The surface considered here, on a DUF1871 family protein from Acidiphilium, poses a mixed chemical problem. Arginine and lysine side chains stand beside leucines, a tyrosine and the greasy end of the chain, so a binder has to satisfy positive charge and cover hydrophobic surface within one small footprint. The binder was an antibody Fv, with its two chains called VH and VL below. All structures and binding effects described were calculated; none was measured.

Target sequence: MTTDNEAISRLRKTVSDILWNDWDPIGISSFSNARDEYDAYVIPICRLLAARPDQAAIYDELVHLAQDIIGLDTVDADSTSKAARKLYLLTV

Starting binder: VH: QVQLQESGPGLVKPSETLSLTCTVSGGLSRDNHWSWIRQPPGKGLEWIGYISYSGRTDYNPSLRSRVTISVDTSKNQFSLKLSSVTAADTAVYYCARTRIDVDLGTRTLDIWGQGTMVTVSS VL: DIQMTQSPSSLSASVGDRVTITCQASQDIYTYLNWYQQKPGKAPKLLIYDASTLQTGVPSRFSGSGSGTDFTFTISSLQPEDIATYYCQQTFNRPLTFGLGTKVDIK

Backbone model:
């Protein structure tokens, strides 16, 4: 039986994997030495997911992180929507 | 092989509580949700809600104040209670498995019970 | 709630005909749309998920296409056993909502 600490760690790892493999707004996931690039966003995303948001709210937060925090001019809508969908399904 | 079977009274009096059970042959998997859907005679399908293996629920807002879905993992069953019924609640009630695939982003009602007719009548 | 508008509400066609049913969402649902078949007196059966992917064991004469708000379901060559009501369902957001159905008959 998974403890609360183990469940939190598994959620954080799953979120980290989605941000890296599916979102990757900088486009660096082919370089394994950059694997921690999105780690700063994992806990904020987990907190958002605890509120059981709609998929659009998750999408908007990913756009905010990419444009306002990372500083990118544009955001790939397809990868961001895919990441938002996967994150949303973790909450249902 | 997973099979779902609804059971419960087919006739319920107005103002009383409709109560149904779905028995899942092959067991309640932890990866799926266990859903209730209804269909009034001659009309379309309405999603009622689901319960997860661990007991987390989500309900259609139109029914939320009257609906309780519960799970009994020891009996491989999940159940529906709908309180304060009226003639508008007369329908065929289905239980179904919702398969969620996070990697594909999909959510499907992939296995259904045969359905059970519930009539709300004096 | 996301409203799903199906058309037509009913149709009648001959064996071998191509049948097309449309489904329109009240907002962008990307590809998060399923199609179900319900034969008279039976439970619904999943045919297509993610707008265009056939469920295992479903005949290849069934297909789906579309994204965004406009979706199409096609039976390429209608067979007698395809007499049923067909429903679309969006899975983008809760509550999960169905179209009102399209009844398909053989003339």
């Amino acid at each position: 039986m998974t403890t609360d600490n183990e469940a939190i760690s598994r959620l954080r790892k799953t979120v980290s994997d989605i941000l890296w493999n599916d979102w990757d707004p900088i486009g660096i996931s082919s370089f394994s030495n950059a694997r921690d690039e999105y780690d700063a966003y994992v806990i904020p995303i987990c907190r958002l997911l605890a509120a059981r948001p709609d998929q659009a709210a998750i999408y908007d937060e990913l756009v905010h992180l990419a444009q306002d925090i990372i500083g990118l001019d544009t955001v790939d809508a397809d990868s961001t929507s895919k990441a938002a969908r996967k994150l949303y399904l973790l909450t249902v | 092989q997973v099979q779902l079977q609804e059971s419960g009274p087919g006739l319920v009096k107005p103002s009383e509580t409709l109560s149904l059970t779905c028995t899942v042959s092959g067991g309640l998997s932890r990866d799926n949700h266990w859903s209730w859907i209804r269909q009034p005679p001659g009309k379309g399908l309405e999603w009622i809600g689901y319960i997860s293996y661990s007991g987390r629920t989500d309900y259609n807002p139109s029914l939320r104040s009257r609906v309780t879905i519960s799970v009994d993992t020891s009996k491989n069953q999940f159940s529906l209670k709908l309180s304060s019924v009226t003639a508008a609640d007369t329908a065929v009630y289905y239980c179904a498995r919702t398969r969620i695939d996070v990697d594909l982003g999909t959510r499907t009602l992939d296995i259904w019970g045969q359905g059970t007719m519930v009539t709300v009548s004096s | 709630d996301i409203q799903m508008t199906q058309s037509p509400s009913s149709l009648s066609a001959s064996v071998g005909d191509r049948v097309t049913i449309t489904c329109q969402a009240s907002q962008d649902i990307y590809t998060y749309l399923n199609w179900y078949q319900q034969k008279p007196g039976k439970a619904p059966k999943l045919l297509i998920y993610d707008a265009s992917t056939l469920q295992t064991g479903v005949p290849s004469r069934f297909s789906g296409s579309g994204s965004g708000t406009d979706f199409t379901f096609t039976i390429s060559s209608l067979q007698p056993e395809d007499i049923a009501t067909y429903y679309c369902q969006q899975t983008f957001n809760r509550p999960l909502t169905f179209g009102l159905g399209t009844k398909v008959d053989i003339k």

Numbering runs sequentially along each chain. In the starting model, H33, Y50 and R56 of VH lay near the target's V92 and R52, while the third VH loop ran along R85, K86, L89 and L90. The VL loops covered R85, S81, Q55 and D54. This design was the first template.

Trial 1 combined I100->Y in the third VH loop with Y32->D in the first VL loop. I100 had rested on the target's L89, and Y32 on its R85. Introducing the pair was predicted to lower affinity for the target by a wide margin, and the template stayed as it was. The model gave no trustworthy placement, so new contacts could not be read. Tyrosine's greater bulk at 100 may have been hard to fit, but the two changes were not separated.

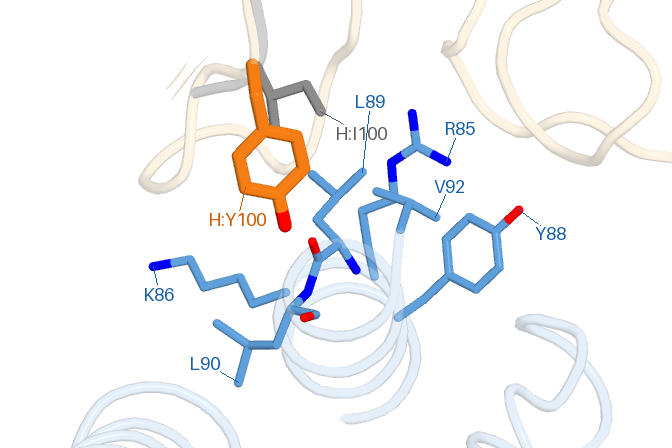
VH I100->Y, old side chain gray and new one orange, laid onto the earlier pose beside the target's R85, K86, Y88, L89, L90 and V92 in blue. These views use one predicted model apiece and draw its polar contacts as dashes; a bond that most other predictions lack is treated as absent in the text.

Trial 2 made one change, G105->Q, in the third VH loop. The backbone of G105 had hydrogen-bonded to the target's R85. The call for this change was binding far down, as modelled, and the template was kept. Again no reliable pose emerged. Glycine has no side chain, so glutamine probably brought bulk that this close approach could not accept.

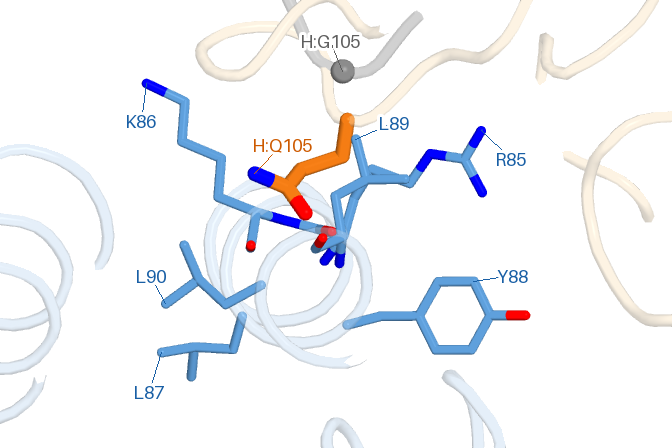
VH G105->Q, laid onto the earlier pose near the target's R85, K86, L87, Y88, L89 and L90.

Trial 3 paired S54->D in the second VH loop with F92->Y in the third VL loop. S54 had made no steady contact, whereas F92 had lain against the target's Q55. With both swapped in, the binder was predicted to end up stronger, and the pair entered the template. D54 of VH still touched nothing steadily. Y92 kept its place on Q55, and its backbone gained a hydrogen bond to R85. Elsewhere in VH, the R56 side chain now bonded to the backbone of V92, and R107 to Y88. Tyrosine preserved the aromatic ring while adding polarity, which may have suited this mixed surface.

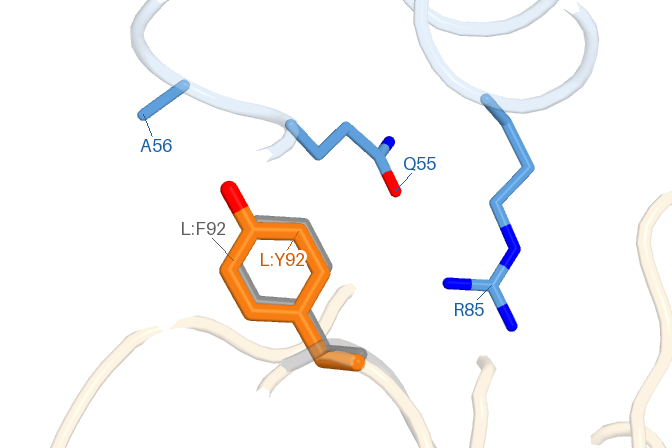
VL F92->Y beside the target's Q55, A56 and R85.

Trial 4 joined R107->L in the third VH loop to T91->V in the third VL loop. R107 had hydrogen-bonded to the target's Y88 but sat near the like charge of R85; T91 had bonded to R85 through both backbone and side chain. Introducing these changes was predicted to raise affinity for the target, and both were carried forward. L107 only grazed R85 and L89, V91 kept the backbone bond, and VH I100 now also met V92. Relief of the repulsion between two arginines was a plausible cause, though the pair was not split.

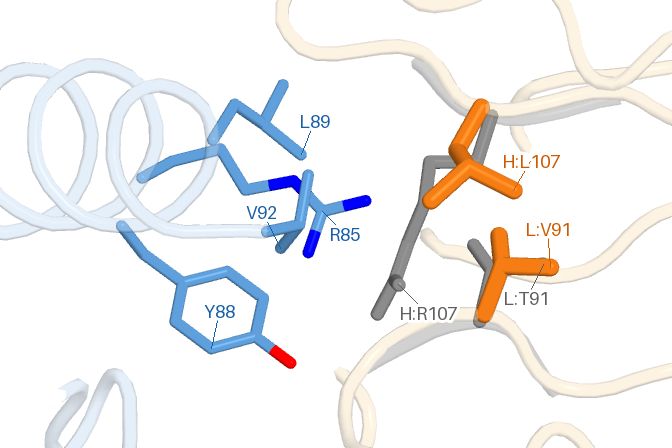
VH R107->L and VL T91->V near the target's R85, Y88, L89 and V92.

Trial 5 tested D58->E in the second VH loop with Y92->N in the third VL loop. D58 had formed a salt bridge with the target's R52; Y92 had covered Q55 and bonded to R85 through its backbone. The call was binding down, by prediction, and the template was retained. E58 preserved the salt bridge and N92 the backbone bond, but the cover over Q55 was gone. VH T57 lost its backbone bond to R52, and VL R94 exchanged a bond to the R52 backbone for one to T91. Loss of the aromatic ring at 92 was a likely contributor.

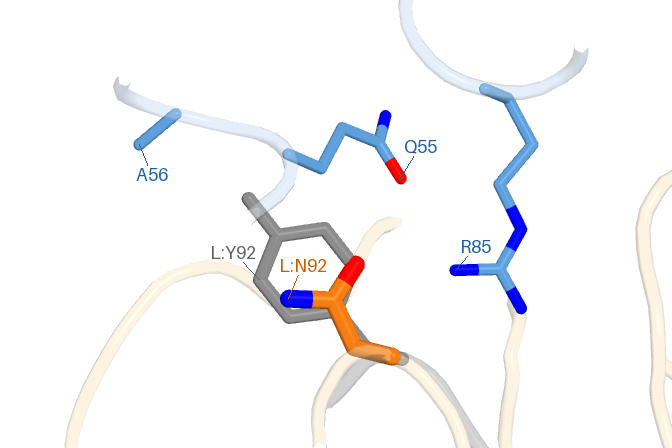
VL Y92->N beside the target's Q55, A56 and R85.

Trial 6 made the single change R94->P in the third VL loop. R94 had hydrogen-bonded to the target's Y88 and to the backbone of R52, and had lain against Y88, with its charge close to that of R52. With proline swapped in, the binder was predicted to bind about as well as the template, which was left unchanged. P94 made only slight contact with Y88, and VH I100 lost its contact with V92. Removing a like charge near R52 may have offset the lost bonds.

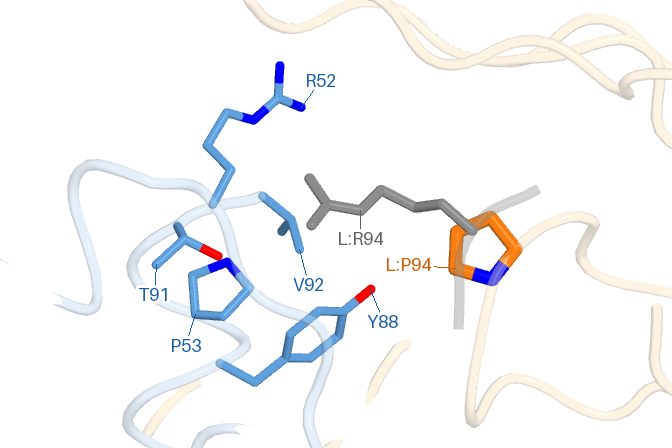
VL R94->P near the target's R52, P53, Y88, T91 and V92.

Trial 7 brought two VH changes, R56->F in the second loop and I100->L in the third. R56 had bonded to the backbone of the target's V92 near the like charge of R52, and I100 had covered L89 and V92. Introducing both was predicted to lower affinity for the target, so neither was kept. The whole pose moved. F56 settled against A7, L11, T91 and V92, while L100 held no steady contact. The hydrophobic gain at 56 may not have made up for the rest of the rearrangement, and the contacts could not apportion the blame.

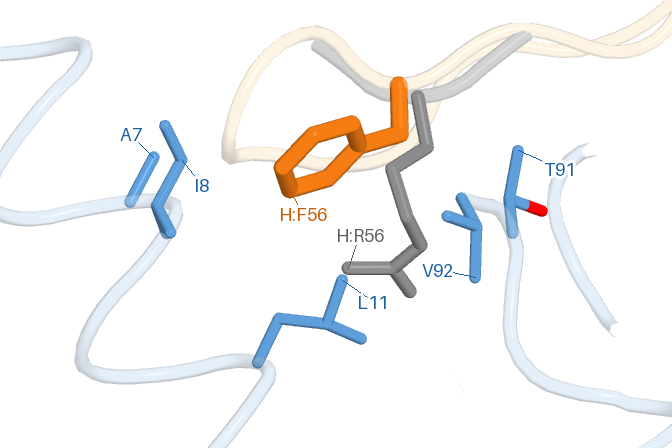
VH R56->F, with the old binder laid onto the new pose, near the target's A7, I8, L11, T91 and V92.

Trial 8 changed two neighbors in the third VH loop, D103->E and L104->E. D103 had made only marginal contact with the target's K86, and L104 none that was steady. The call was binding up, as predicted, and both changes joined the template. E103 now formed a salt bridge with K86, while E104 still touched nothing steadily. The longer acidic side chain at 103 probably reached the lysine better, although any share due to E104 remained unresolved.

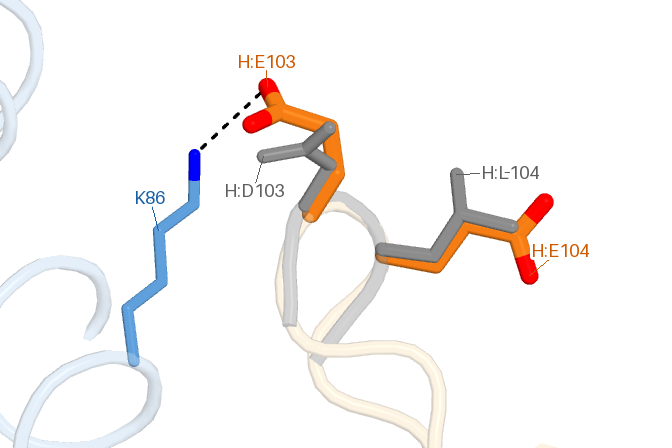
VH D103->E and L104->E near the target's K86.

Trial 9 changed Y30->D in the first VL loop, where the tyrosine had lain against the target's S81. With aspartate swapped in, the binder was predicted to end up weaker, and Y30 was retained. D30 scarcely reached S81. VH R56 and T57 also lost their contacts with R52, despite new bonds from VL N93 to the Q55 backbone and from the R94 backbone to Y88. The smaller, charged side chain had probably given up useful aromatic cover.

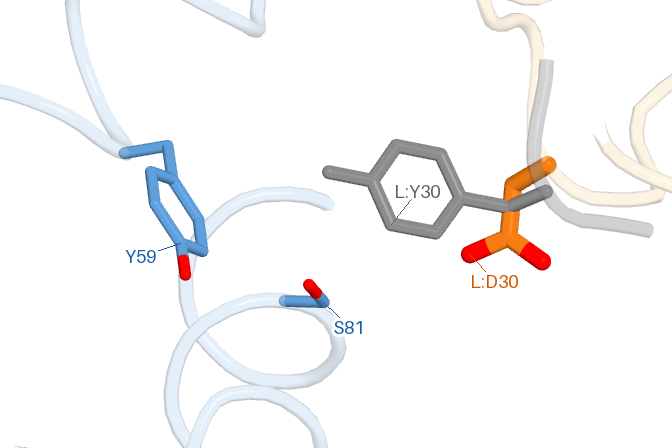
VL Y30->D near the target's Y59 and S81.

Trial 10 coupled Y50->R in the second VH loop with Y92->H in the third VL loop. Y50 had just touched the target's V92; Y92 had covered Q55 and bonded to R85 through its backbone. Introducing the two was predicted to lower affinity for the target greatly, and the template stood. H92 kept the old contacts and added a hydrogen bond to Q55, while R50 lay against V92. VH H33 lost its bond to the V92 backbone, however. One more positive charge on a site already rich in them may have been costly, but the pair left this unproven.

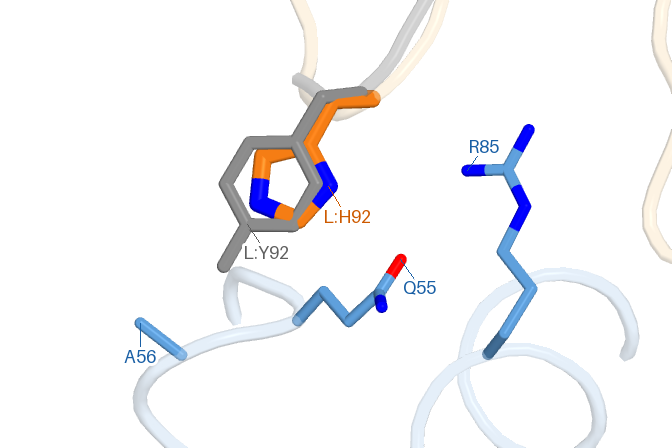
VL Y92->H beside the target's Q55, A56 and R85.

Trial 11 combined S52->D in the second VH loop with Y30->D in the first VL loop. S52 had made no steady contact, and Y30 had again covered the target's S81. The call was binding down, by computation, and the template did not change. Neither aspartate held a steady contact, and VH R56 and T57 once more lost R52. The result matched that of Y30->D alone, so loss of the tyrosine was the simplest explanation.

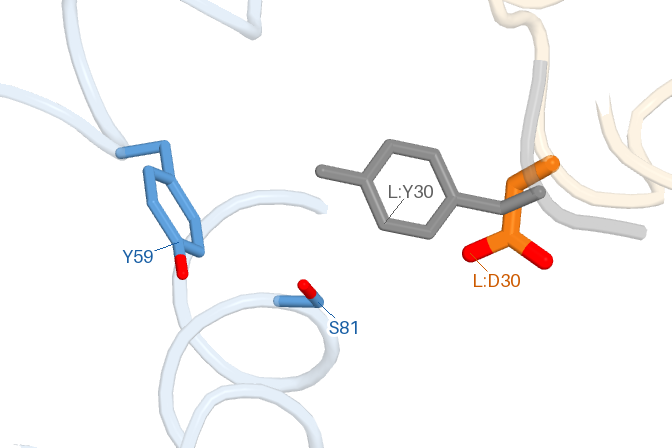
VL Y30->D near the target's Y59 and S81.

Trial 12 paired E103->D in the third VH loop with V91->F in the third VL loop. E103 had held the salt bridge to the target's K86, and V91 the backbone bond to R85. With both swapped in, the binder was predicted to end up weaker, and the template was kept. D103 fell back to marginal contact with K86. F91 retained the backbone bond and lay against R85, but VL Y30 lost S81 and VH V102 lost L89. The shorter acid's loss of its salt bridge was a probable factor.

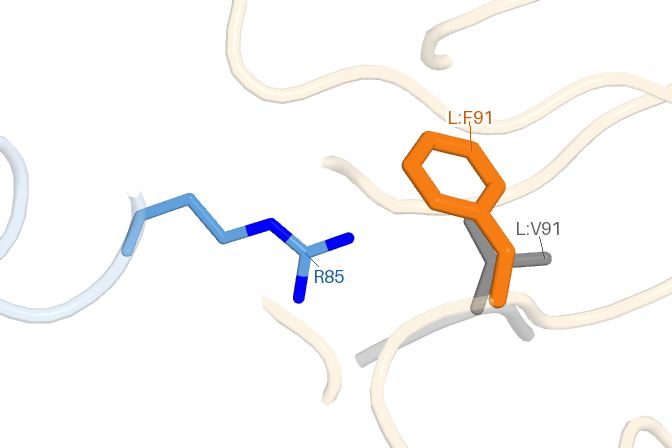
VL V91->F beside the target's R85.

Trial 13 changed P95->Q in the third VL loop, at a position with no steady target contact. Introducing glutamine was predicted to raise affinity for the target, and it was carried forward. Q95 itself still touched nothing steadily. Its neighbor R94 lost a bond to Y88 but gained contact with R52 and bonds to the backbones of R52 and P53. Replacing rigid proline may have let R94 settle differently, an indirect effect at most.

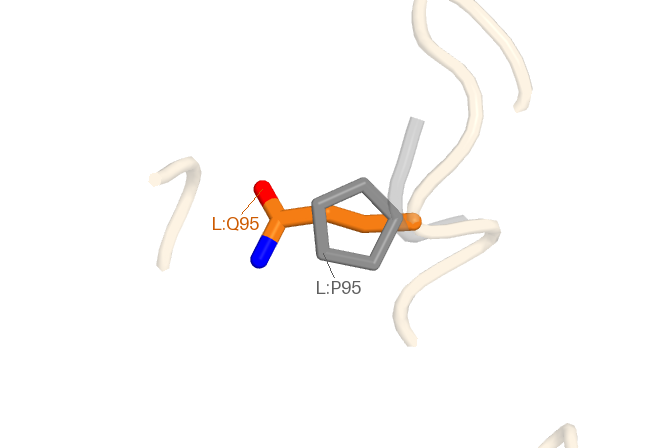
VL P95->Q, with no target residue close enough to be drawn.

Trial 14 joined G105->V in the third VH loop to Y92->Q in the third VL loop. The backbone of G105 had bonded to the target's R85; Y92 had covered Q55 and made its own backbone bond to R85. The call was binding down, as modelled, and the template was retained. V105 lay against R85 and K86 but lost the backbone bond, and Q92 kept its backbone bond but no longer covered Q55. Added bulk at 105 and the missing ring at 92 were both plausible causes.

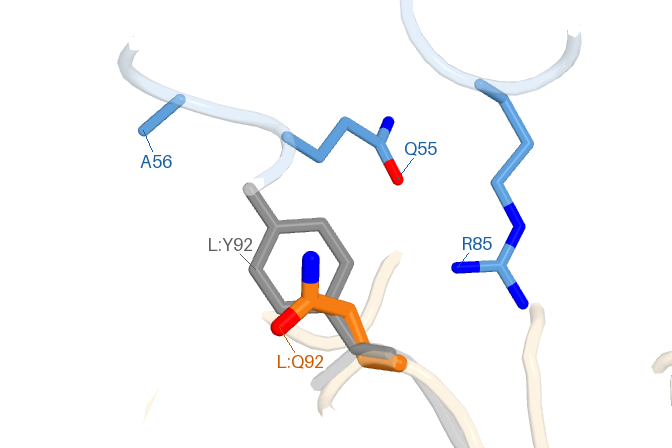
VL Y92->Q beside the target's Q55, A56 and R85.

Trial 15 made the change V102->I in the third VH loop, where valine had lain against the target's K86 and L90. With isoleucine swapped in, the binder was predicted to bind much like the template, which was not replaced. I102 stayed on K86 but lost L90. The two side chains are similarly greasy, which may explain the small effect.

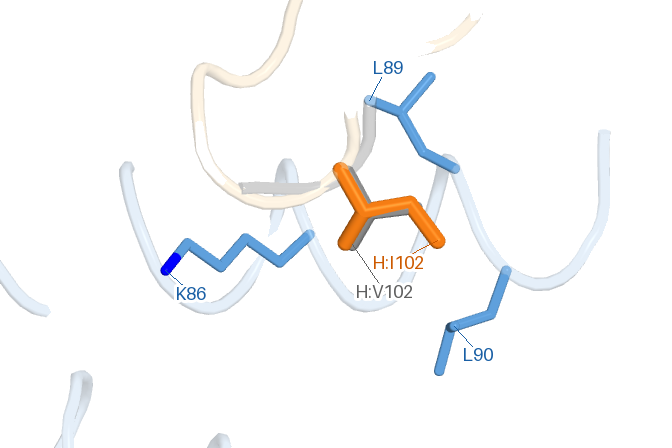
VH V102->I near the target's K86, L89 and L90.

Trial 16 changed V91->L in the third VL loop, where the backbone of V91 had bonded to the target's R85. Introducing leucine was predicted to keep affinity for the target about level, and V91 remained. L91 made the same backbone bond, which probably depended little on which aliphatic side chain was present.

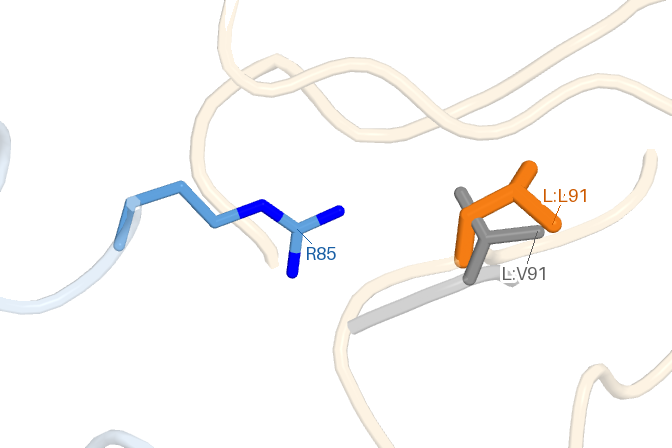
VL V91->L beside the target's R85.

The best design overall was therefore the template set in trial 13, predicted to bind far more strongly than the start. It carried S54->D, D103->E, L104->E and R107->L in VH, and T91->V, F92->Y and P95->Q in VL.

Final binder: VH: QVQLQESGPGLVKPSETLSLTCTVSGGLSRDNHWSWIRQPPGKGLEWIGYISYDGRTDYNPSLRSRVTISVDTSKNQFSLKLSSVTAADTAVYYCARTRIDVEEGTLTLDIWGQGTMVTVSS VL: DIQMTQSPSSLSASVGDRVTITCQASQDIYTYLNWYQQKPGKAPKLLIYDASTLQTGVPSRFSGSGSGTDFTFTISSLQPEDIATYYCQQVYNRQLTFGLGTKVDIK

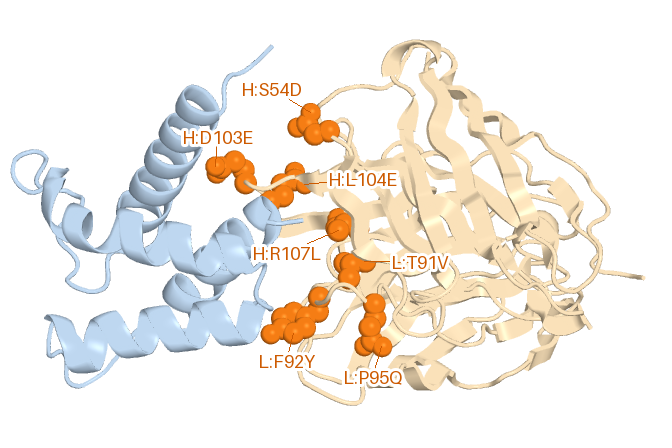
The whole final complex, target pale blue and binder pale orange, with side chains that differ from the start as orange spheres.

For this target, the predictions favored acids facing the basic residues: VH E103 toward K86 and VH D58 toward R52. Glutamate at 58 kept its salt bridge, but was tried only alongside a change at VL 92. Glycine was favored at VH 105, where both larger residues accompanied weaker predicted binding, and where the backbone met R85. VL 91 also served R85 through its backbone and accepted valine or leucine; phenylalanine was tried only in a losing pair.

Aromatic side chains were favored in VL, with Y30 over S81 and Y92 over Q55. Aspartate at 30 lost in both trials, once alone. Asparagine, histidine and glutamine at 92 all appeared in weaker pairs, so the preference for tyrosine there is less certain. Against the hydrophobic end of the target, isoleucine at VH 100 and valine or isoleucine at VH 102 were the safer choices, though the alternatives at 100 were never isolated.

The predictions advised against bulk at VH 105 and loss of the ring at VL 30. They also hinted, less firmly, against extra positive charge at VH 50 or 107. VL 94 tolerated proline in an earlier template, so its many contacts should not be read as proof of its importance.